The target was the bacterial nucleoid occlusion factor SlmA.

Target sequence: MRDRVVDAAVRLTTETGWSKVTMARLADEVGVSRQTVYNEVGTKAGLAEAMILRELDRFLATVTLAFDEHPDDLVEAIRGSSRAVLEVAPSNPLLHAVVSATHGADTELLPLLTTHAGSLLSAAKAVIVERIAPYDVALPAEQVDATIDMVVRVVLSHVMQPSGPAERTADQVAWIVARVLG

Starting minibinder sequence: DDDDDLDDIFKIAKKFFDDFDKIMDKIVKKILKADDDGDDEKKKKLKKKLIYLFDLGYQYLFLFLILIIKNN

Predicted structure:
Amino acid sequence: MRDRVVDAAVRLTTETGWSKVTMARLADEVGVSRQTVYNEVGTKAGLAEAMILRELDRFLATVTLAFDEHPDDLVEAIRGSSRAVLEVAPSNPLLHAVVSATHGADTELLPLLTTHAGSLLSAAKAVIVERIAPYDVALPAEQVDATIDMVVRVVLSHVMQPSGPAERTADQVAWIVARVLG
Amino acid sequence: DDDDDLDDIFKIAKKFFDDFDKIMDKIVKKILKADDDGDDEKKKKLKKKLIYLFDLGYQYLFLFLILIIKNN
């Protein structure tokens, strides 16, 4: 049930804009009561968080595939994962809605993107730190963690405000990682 | 020593982004409050501040990374 509600919310946000998404419209779209929608996702802010975290899981699958392609080369694993995320992001309907929210009236999505550790940044960092564990890195764990935190922030910044082709950004990230971790 | 300097740079970067995240979270909460209150002028001012701080955080990302590279 929760997954159906979140899917409907993503679809409605893409089609009509986040400001027009209401618990009543979600209930109608899914074919359940308003109380059922409330019980599954809580507030509209909680729904926004659930939608964003759901889409993050899909991006992290892309990261996992890129790491699997480069089991012996950490720099190339990070280049490939950065490129893959940046290539998929423009076609993601929720990210377009989130970017539009920074310039529009939909402000409930802002807290989750770049600034709070309880959402996107923390989840992405945790997965990437786990994926790095098999690689032989000469830095202390704290310094590896800090480096990955900064790399994730660079990639997320380019998801929000692209400054060029995905390949160029991924090359910049690889250049940094090679010099910090290699 | 170079190792001590590098460790200090990492510690300073971590502290900076921990504090930066807290500041950004407070501003976002104030934007949401202003939106609930219907205070469009305050919301617009806070959004400009948010965009400015996002850009500043991005600049500091590259500063810290360059400092780490130069001291590694």

All structures and changes in binding described here were predicted by a computational model, and none was measured.

## Variant 1: D2N/N71K

The double mutant D2N/N71K ranked about the same as the starting design. The two positions lay at opposite ends of the binder, D2 at the beginning of helix 1 and N71 at the end of helix 2. Neither made a lasting contact with SlmA before or after mutation, which probably explains why removing a negative charge and adding a positive one mattered so little. The starting design remained the parent sequence.

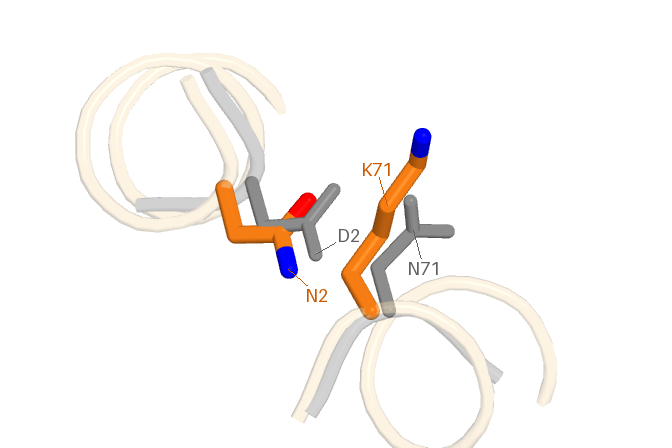
The binder mutations D2N/N71K, with old side chains in gray and new ones in orange; target residues, blue in these close-ups, are too distant to appear here. Throughout, dashed lines are the polar contacts of just the one model drawn; the text goes by what most predictions agree on, which may be fewer bonds.

## Variant 2: L32F/L65R

With L32F/L65R, predicted binding was far weaker. In the parent sequence, L32 on helix 1 had no consistent partner on the target, whereas L65 on helix 2 rested against SlmA's M150 and I176. The variant could not be placed on the target with confidence, so its contacts were unknown. Arginine seems the likelier culprit, because putting a charge against nonpolar side chains costs hydration and offers little in return, but the effect of L32F was not separated from it. Both mutations were dropped.

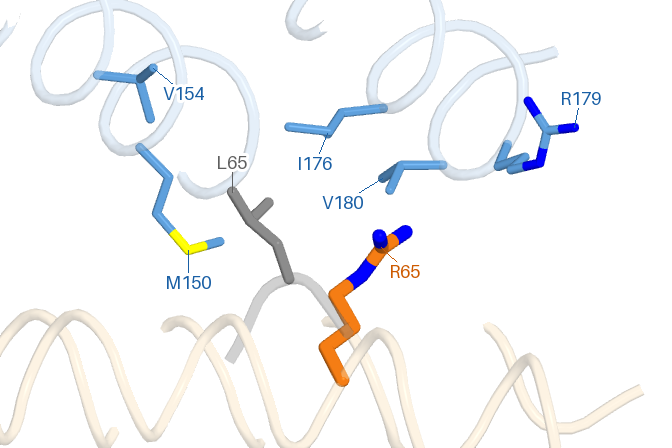
L65R, with the variant laid onto the earlier design's pose, beside target residues M150, V154, I176, R179 and V180.

## Variant 3: I69T

Predicted affinity decreased with the single mutation I69T. Near the end of binder helix 2, I69 had packed against the target's W175 and R179. Threonine keeps the branched shape of isoleucine but is smaller and carries a hydroxyl, so it would be expected to cover a tryptophan ring less well. That explanation remained tentative, as the variant had no reliable modelled pose. The parent sequence kept I69.

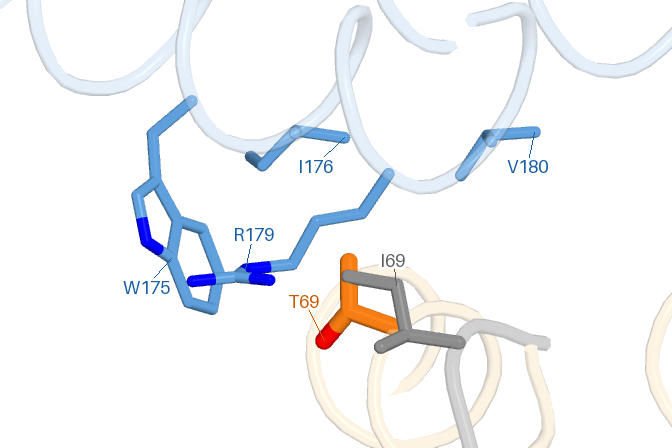
I69T beside target residues W175, I176, R179 and V180.

## Variant 4: F17W/D35Q

F17W/D35Q was a poorer predicted binder than the parent sequence. On binder helix 1, F17 had lain against the target's R153, while D35 had no regular contact with SlmA. The variant's position on the target was uncertain. The larger tryptophan ring may have been hard to accommodate beside R153, although a contribution from D35Q could not be excluded. Neither mutation was retained.

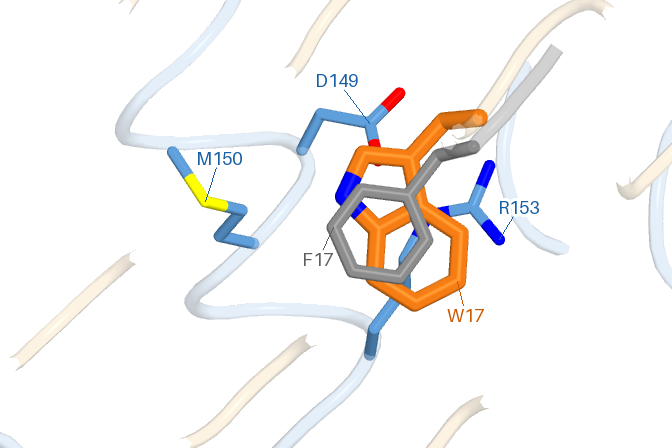
F17W near target residues D149, M150 and R153.

## Variant 5: M24K/L61V

Predicted binding was stronger with M24K/L61V. On helix 1, M24 had made no sustained contact with the target, and the lysine that replaced it only grazed SlmA's L113. On helix 2, V61 packed against the same target residues as L61 had: M150, R153 and V154.

The clearer changes occurred elsewhere. The binder's D35 now packed against and hydrogen-bonded to the target's T107, and its K47 formed a hydrogen bond to the backbone of target A101. A shorter side chain at 61 may have let the helices settle differently, or lysine may have suited a partly exposed position better than methionine. Neither mutation was tested alone, and both entered the new parent sequence.

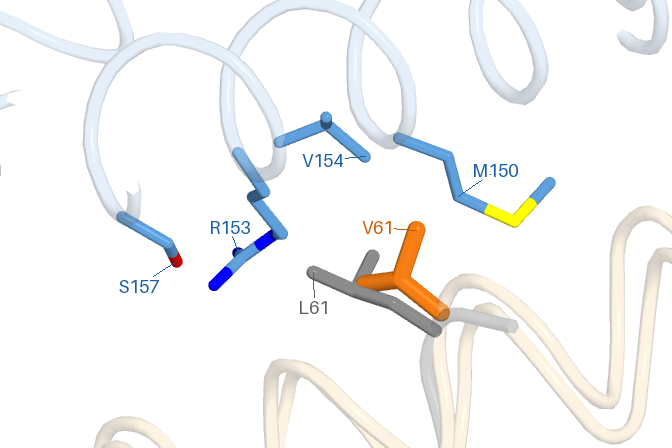
L61V among target residues M150, R153, V154 and S157.

## Variant 6: L65F

Adding L65F to the M24K/L61V parent sequence increased predicted affinity. Leucine at this helix 2 position had touched the target's M150 and I176. Phenylalanine preserved those contacts and also reached T147 and V180 of SlmA. The broad ring apparently filled a largely nonpolar surface that leucine had covered only in part, a reading that also fitted the poor ranking of the variant with arginine here. L65F was carried forward.

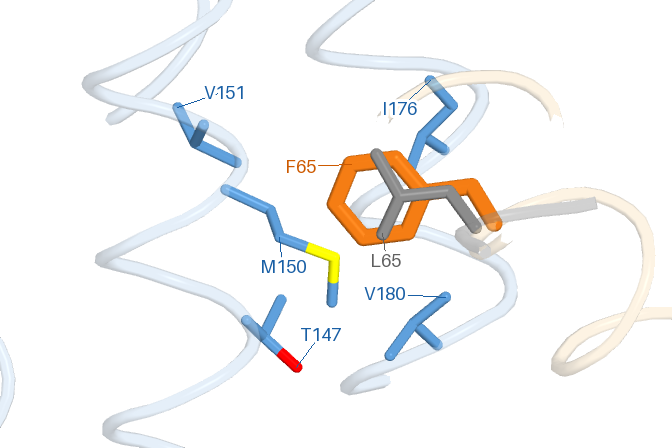
L65F among target residues T147, M150, V151, I176 and V180.

## Variant 7: F17Y

The F17Y variant ranked worse than the parent sequence, now M24K/L61V/L65F. Both phenylalanine and tyrosine packed against the target's M150 and R153, and the binder's A13 even gained a contact with M150, so the contacts did not explain the decline. One possibility was that the added hydroxyl lost some of its surrounding water without finding a hydrogen-bond partner on SlmA. F17 stayed.

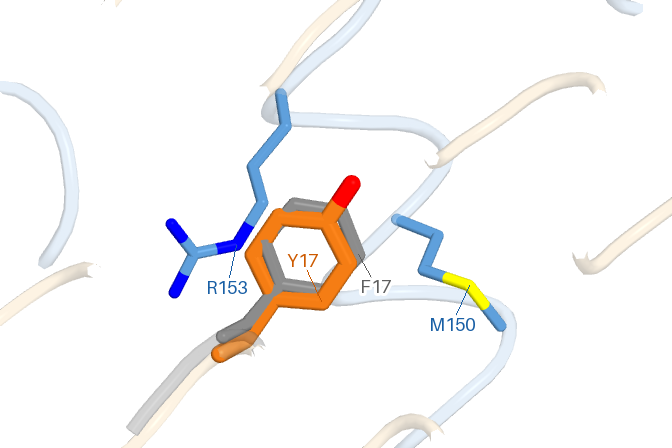
F17Y against target residues M150 and R153.

## Variant 8: I51L

I51L left predicted binding essentially unchanged. On binder helix 2, I51 had packed against the target's T102 and H103. Leucine did the same and extended to Q161, while the binder's F10 lost its contact with target M150. The two side chains are equal in size and similarly hydrophobic, and the small gain and loss may have offset each other. The parent sequence was not changed.

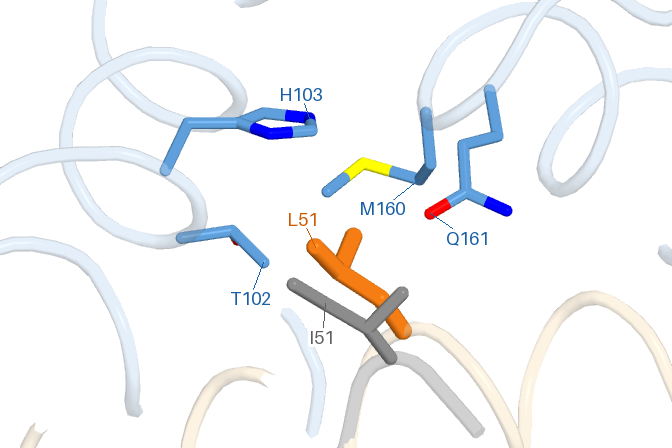
I51L beside target residues T102, H103, M160 and Q161.

## Variant 9: V28I/V61T

The combination V28I/V61T ranked about level with the parent sequence. On helix 1, V28 had touched the target's L110 and T114, and the longer isoleucine added L113. On helix 2, threonine kept valine's contacts with target M150 and V154 but lost the one with R153. The binder's F65 also slipped away from target V180. Extra packing at 28 might have compensated for a more polar residue at 61, or both effects might simply have been small. Neither mutation was adopted.

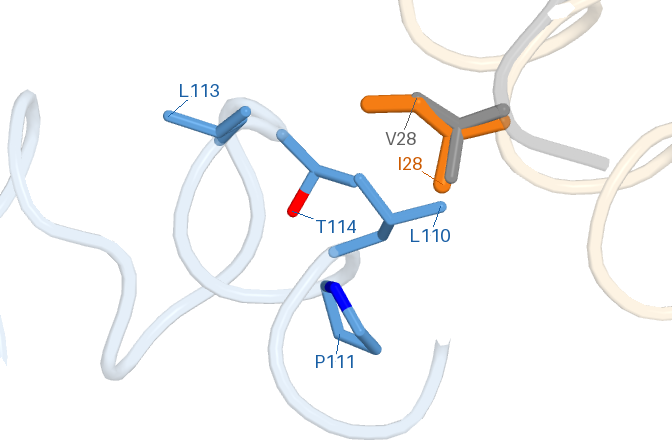
V28I beside target residues L110, P111, L113 and T114.

## Variant 10: I51L/V61T

Pairing I51L with V61T produced a poorer predicted binder. This time L51 touched only the target's H103, giving up the T102 contact that isoleucine had made. T61 again packed against target M150 and V154 without reaching R153, and the binder's F65 lost target T147.

Because I51L alone had been neutral, suspicion fell on V61T or on the pairing. Threonine resembles valine in shape, but it swaps a methyl group for a hydroxyl, which probably suited the nonpolar M150 and V154 less well. The parent sequence retained I51 and V61.

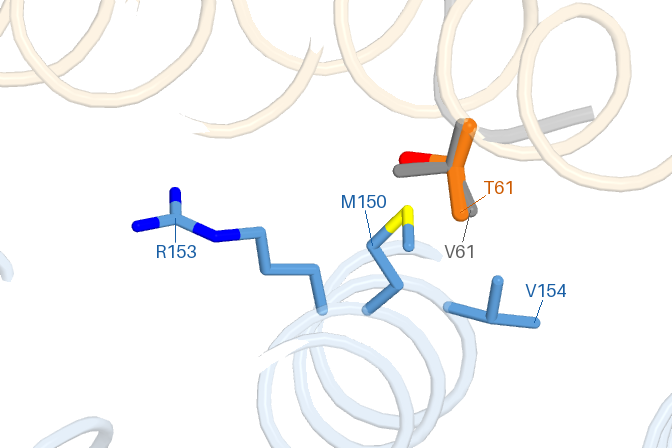
V61T among target residues M150, R153 and V154.

## Variant 11: I51E

Predicted affinity held roughly steady with I51E. Where isoleucine had packed against the target's T102 and H103, glutamate merely brushed H103. The binder's F10 also lost target M150, and its K47 lost a hydrogen bond to the backbone of target D106. These losses did not account for the unchanged ranking. Together with I51L, the result suggested a tolerant position, perhaps open enough to water to accept a charge. I51E was not kept.

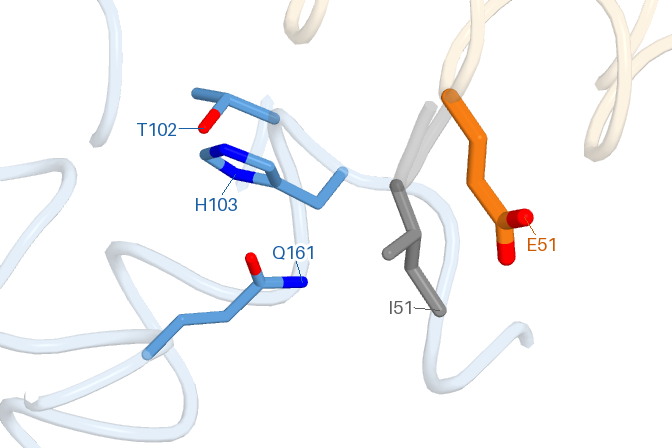
I51E near target residues T102, H103 and Q161.

## Variant 12: K47Q/G57Q

K47Q/G57Q, with both mutations on helix 2, was a better predicted binder than the parent sequence. K47 had hydrogen-bonded to the target backbone at A101, G104 and D106. Glutamine kept the bonds to A101 and G104 and added packing against T102. G57, lacking a side chain, had made no stable contact. Q57 packed against the target's R153 and hydrogen-bonded to its backbone and side chain, as well as to S157.

Nearby, the binder's I51, F54 and Y58 gained contacts with target Q161, S157 and S163, respectively, although binder D7 lost its hydrogen bond to target Q143. Glutamine's amide can both donate and accept hydrogen bonds, and replacing glycine tends to stabilize a helix. Position 57 was therefore a plausible source of the gain, but neither mutation was isolated. Both joined the parent sequence.

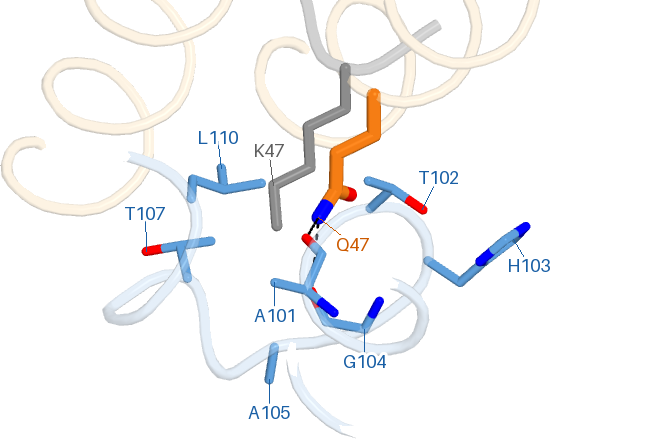
K47Q beside target residues A101, T102, H103, G104, A105, T107 and L110.

## Variant 13: F17Y

When F17Y was introduced into the parent sequence containing Q47 and Q57, predicted binding was much weaker. Tyrosine again preserved the packing against the target's M150 and R153, but helix 2 lost contacts along its length: I51 with target T102, F54 with target S157, and I69 with target I176. The hydroxyl may have been awkward to fit and shifted the binder slightly, although the local contacts showed no direct cause. Phenylalanine was again retained.

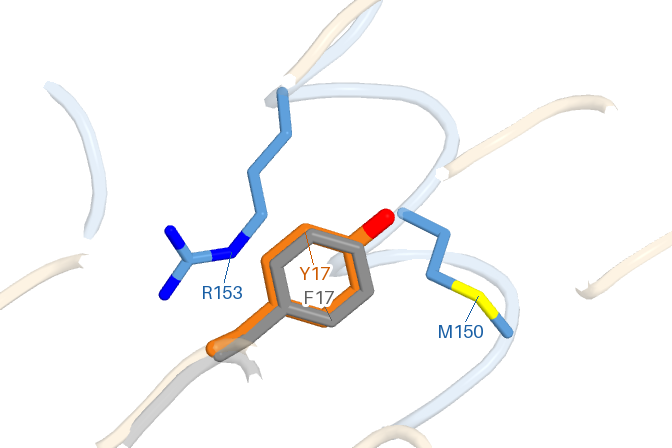
F17Y beside target residues M150 and R153.

## Variant 14: Q57E

Q57E decreased predicted affinity. Glutamate still packed against the target's R153 and formed a salt bridge with it, but glutamine's hydrogen bonds to the R153 backbone and to S157 disappeared. A carboxylate cannot donate a hydrogen bond to a backbone carbonyl, and the salt bridge apparently did not make up the difference.

The binder's K24 also lost its hydrogen bond to the backbone of target L113 and came close to the like-charged R153. Binder residues I51 and F54 lost their packing against target Q161 and S157, respectively, though the bond from binder D7 to target Q143 returned. Q57 remained in the parent sequence.

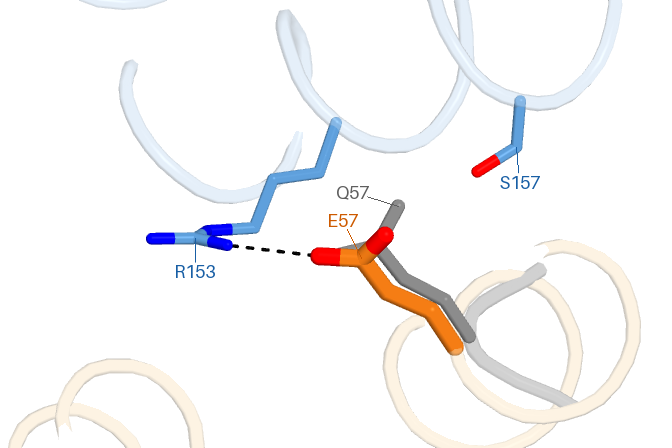
Q57E beside target residues R153 and S157.

## Variant 15: D7A/F17Y

The helix 1 double mutant D7A/F17Y ranked far worse than the parent sequence. D7 had only skimmed the target's Q143, and alanine packed against it. Y17 kept the contact with target R153 but lost M150, and the binder as a whole adopted a different pose. F17Y alone had already caused a large drop in this background, so it could account for the result, and D7A evidently did not rescue it. Both mutations were discarded.

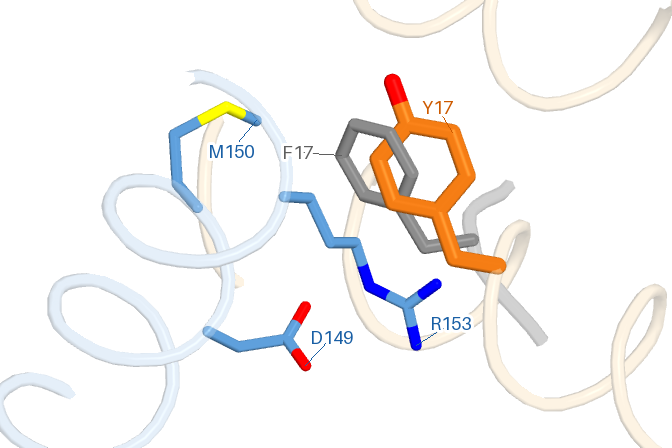
F17Y near target residues D149, M150 and R153.

## What the predictions favored

The best design was variant 12, which carried M24K/K47Q/G57Q/L61V/L65F. It ranked far better than the starting design, and its interface was predicted with confidence.

Final minibinder sequence: DDDDDLDDIFKIAKKFFDDFDKIKDKIVKKILKADDDGDDEKKKKLQKKLIYLFDLQYQYVFLFFILIIKNN

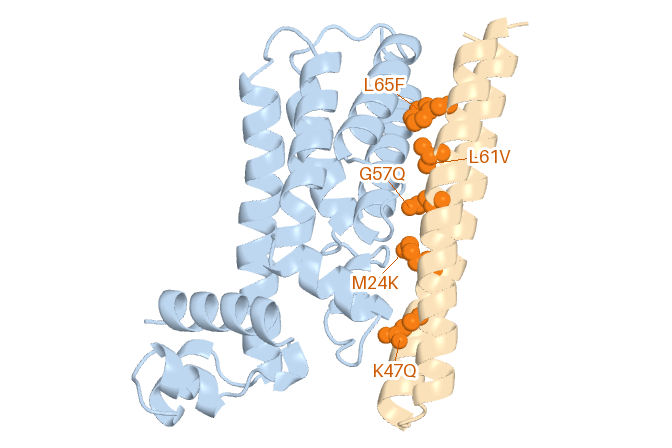
The final complex, with the target in pale blue, the binder in pale orange and the side chains that differ from the start as orange spheres.

The predictions favored hydrophobic side chains over the SlmA surface formed by M150, V154, W175, I176 and V180. The binder covered it with F10 and F17 from helix 1 and with V61, F62, F65, I68 and I69 from helix 2. Phenylalanine was preferred to leucine at 65 and to tyrosine at 17, and isoleucine to threonine at 69. Binder F54 added packing against target L113, L156 and M160, while V28 and I31 covered target L110.

Around this core, the predictions favored well-matched polar groups. Target R153 formed a salt bridge with binder D21, yet at binder position 57 a neutral amide, able to bond to both R153 and S157, did better than another acid. The binder's K24, D25, D35 and Q47 hydrogen-bonded to the target between A101 and T115, and its Y58 to target S163 and T169, though their individual contributions were not established. Binder position 51 and the chain ends tolerated the changes tried.

The clearest mutations to avoid were F17Y, I69T and Q57E. Tryptophan at 17, arginine at 65 and threonine at 61 were also suspect, although they were tested only alongside other mutations.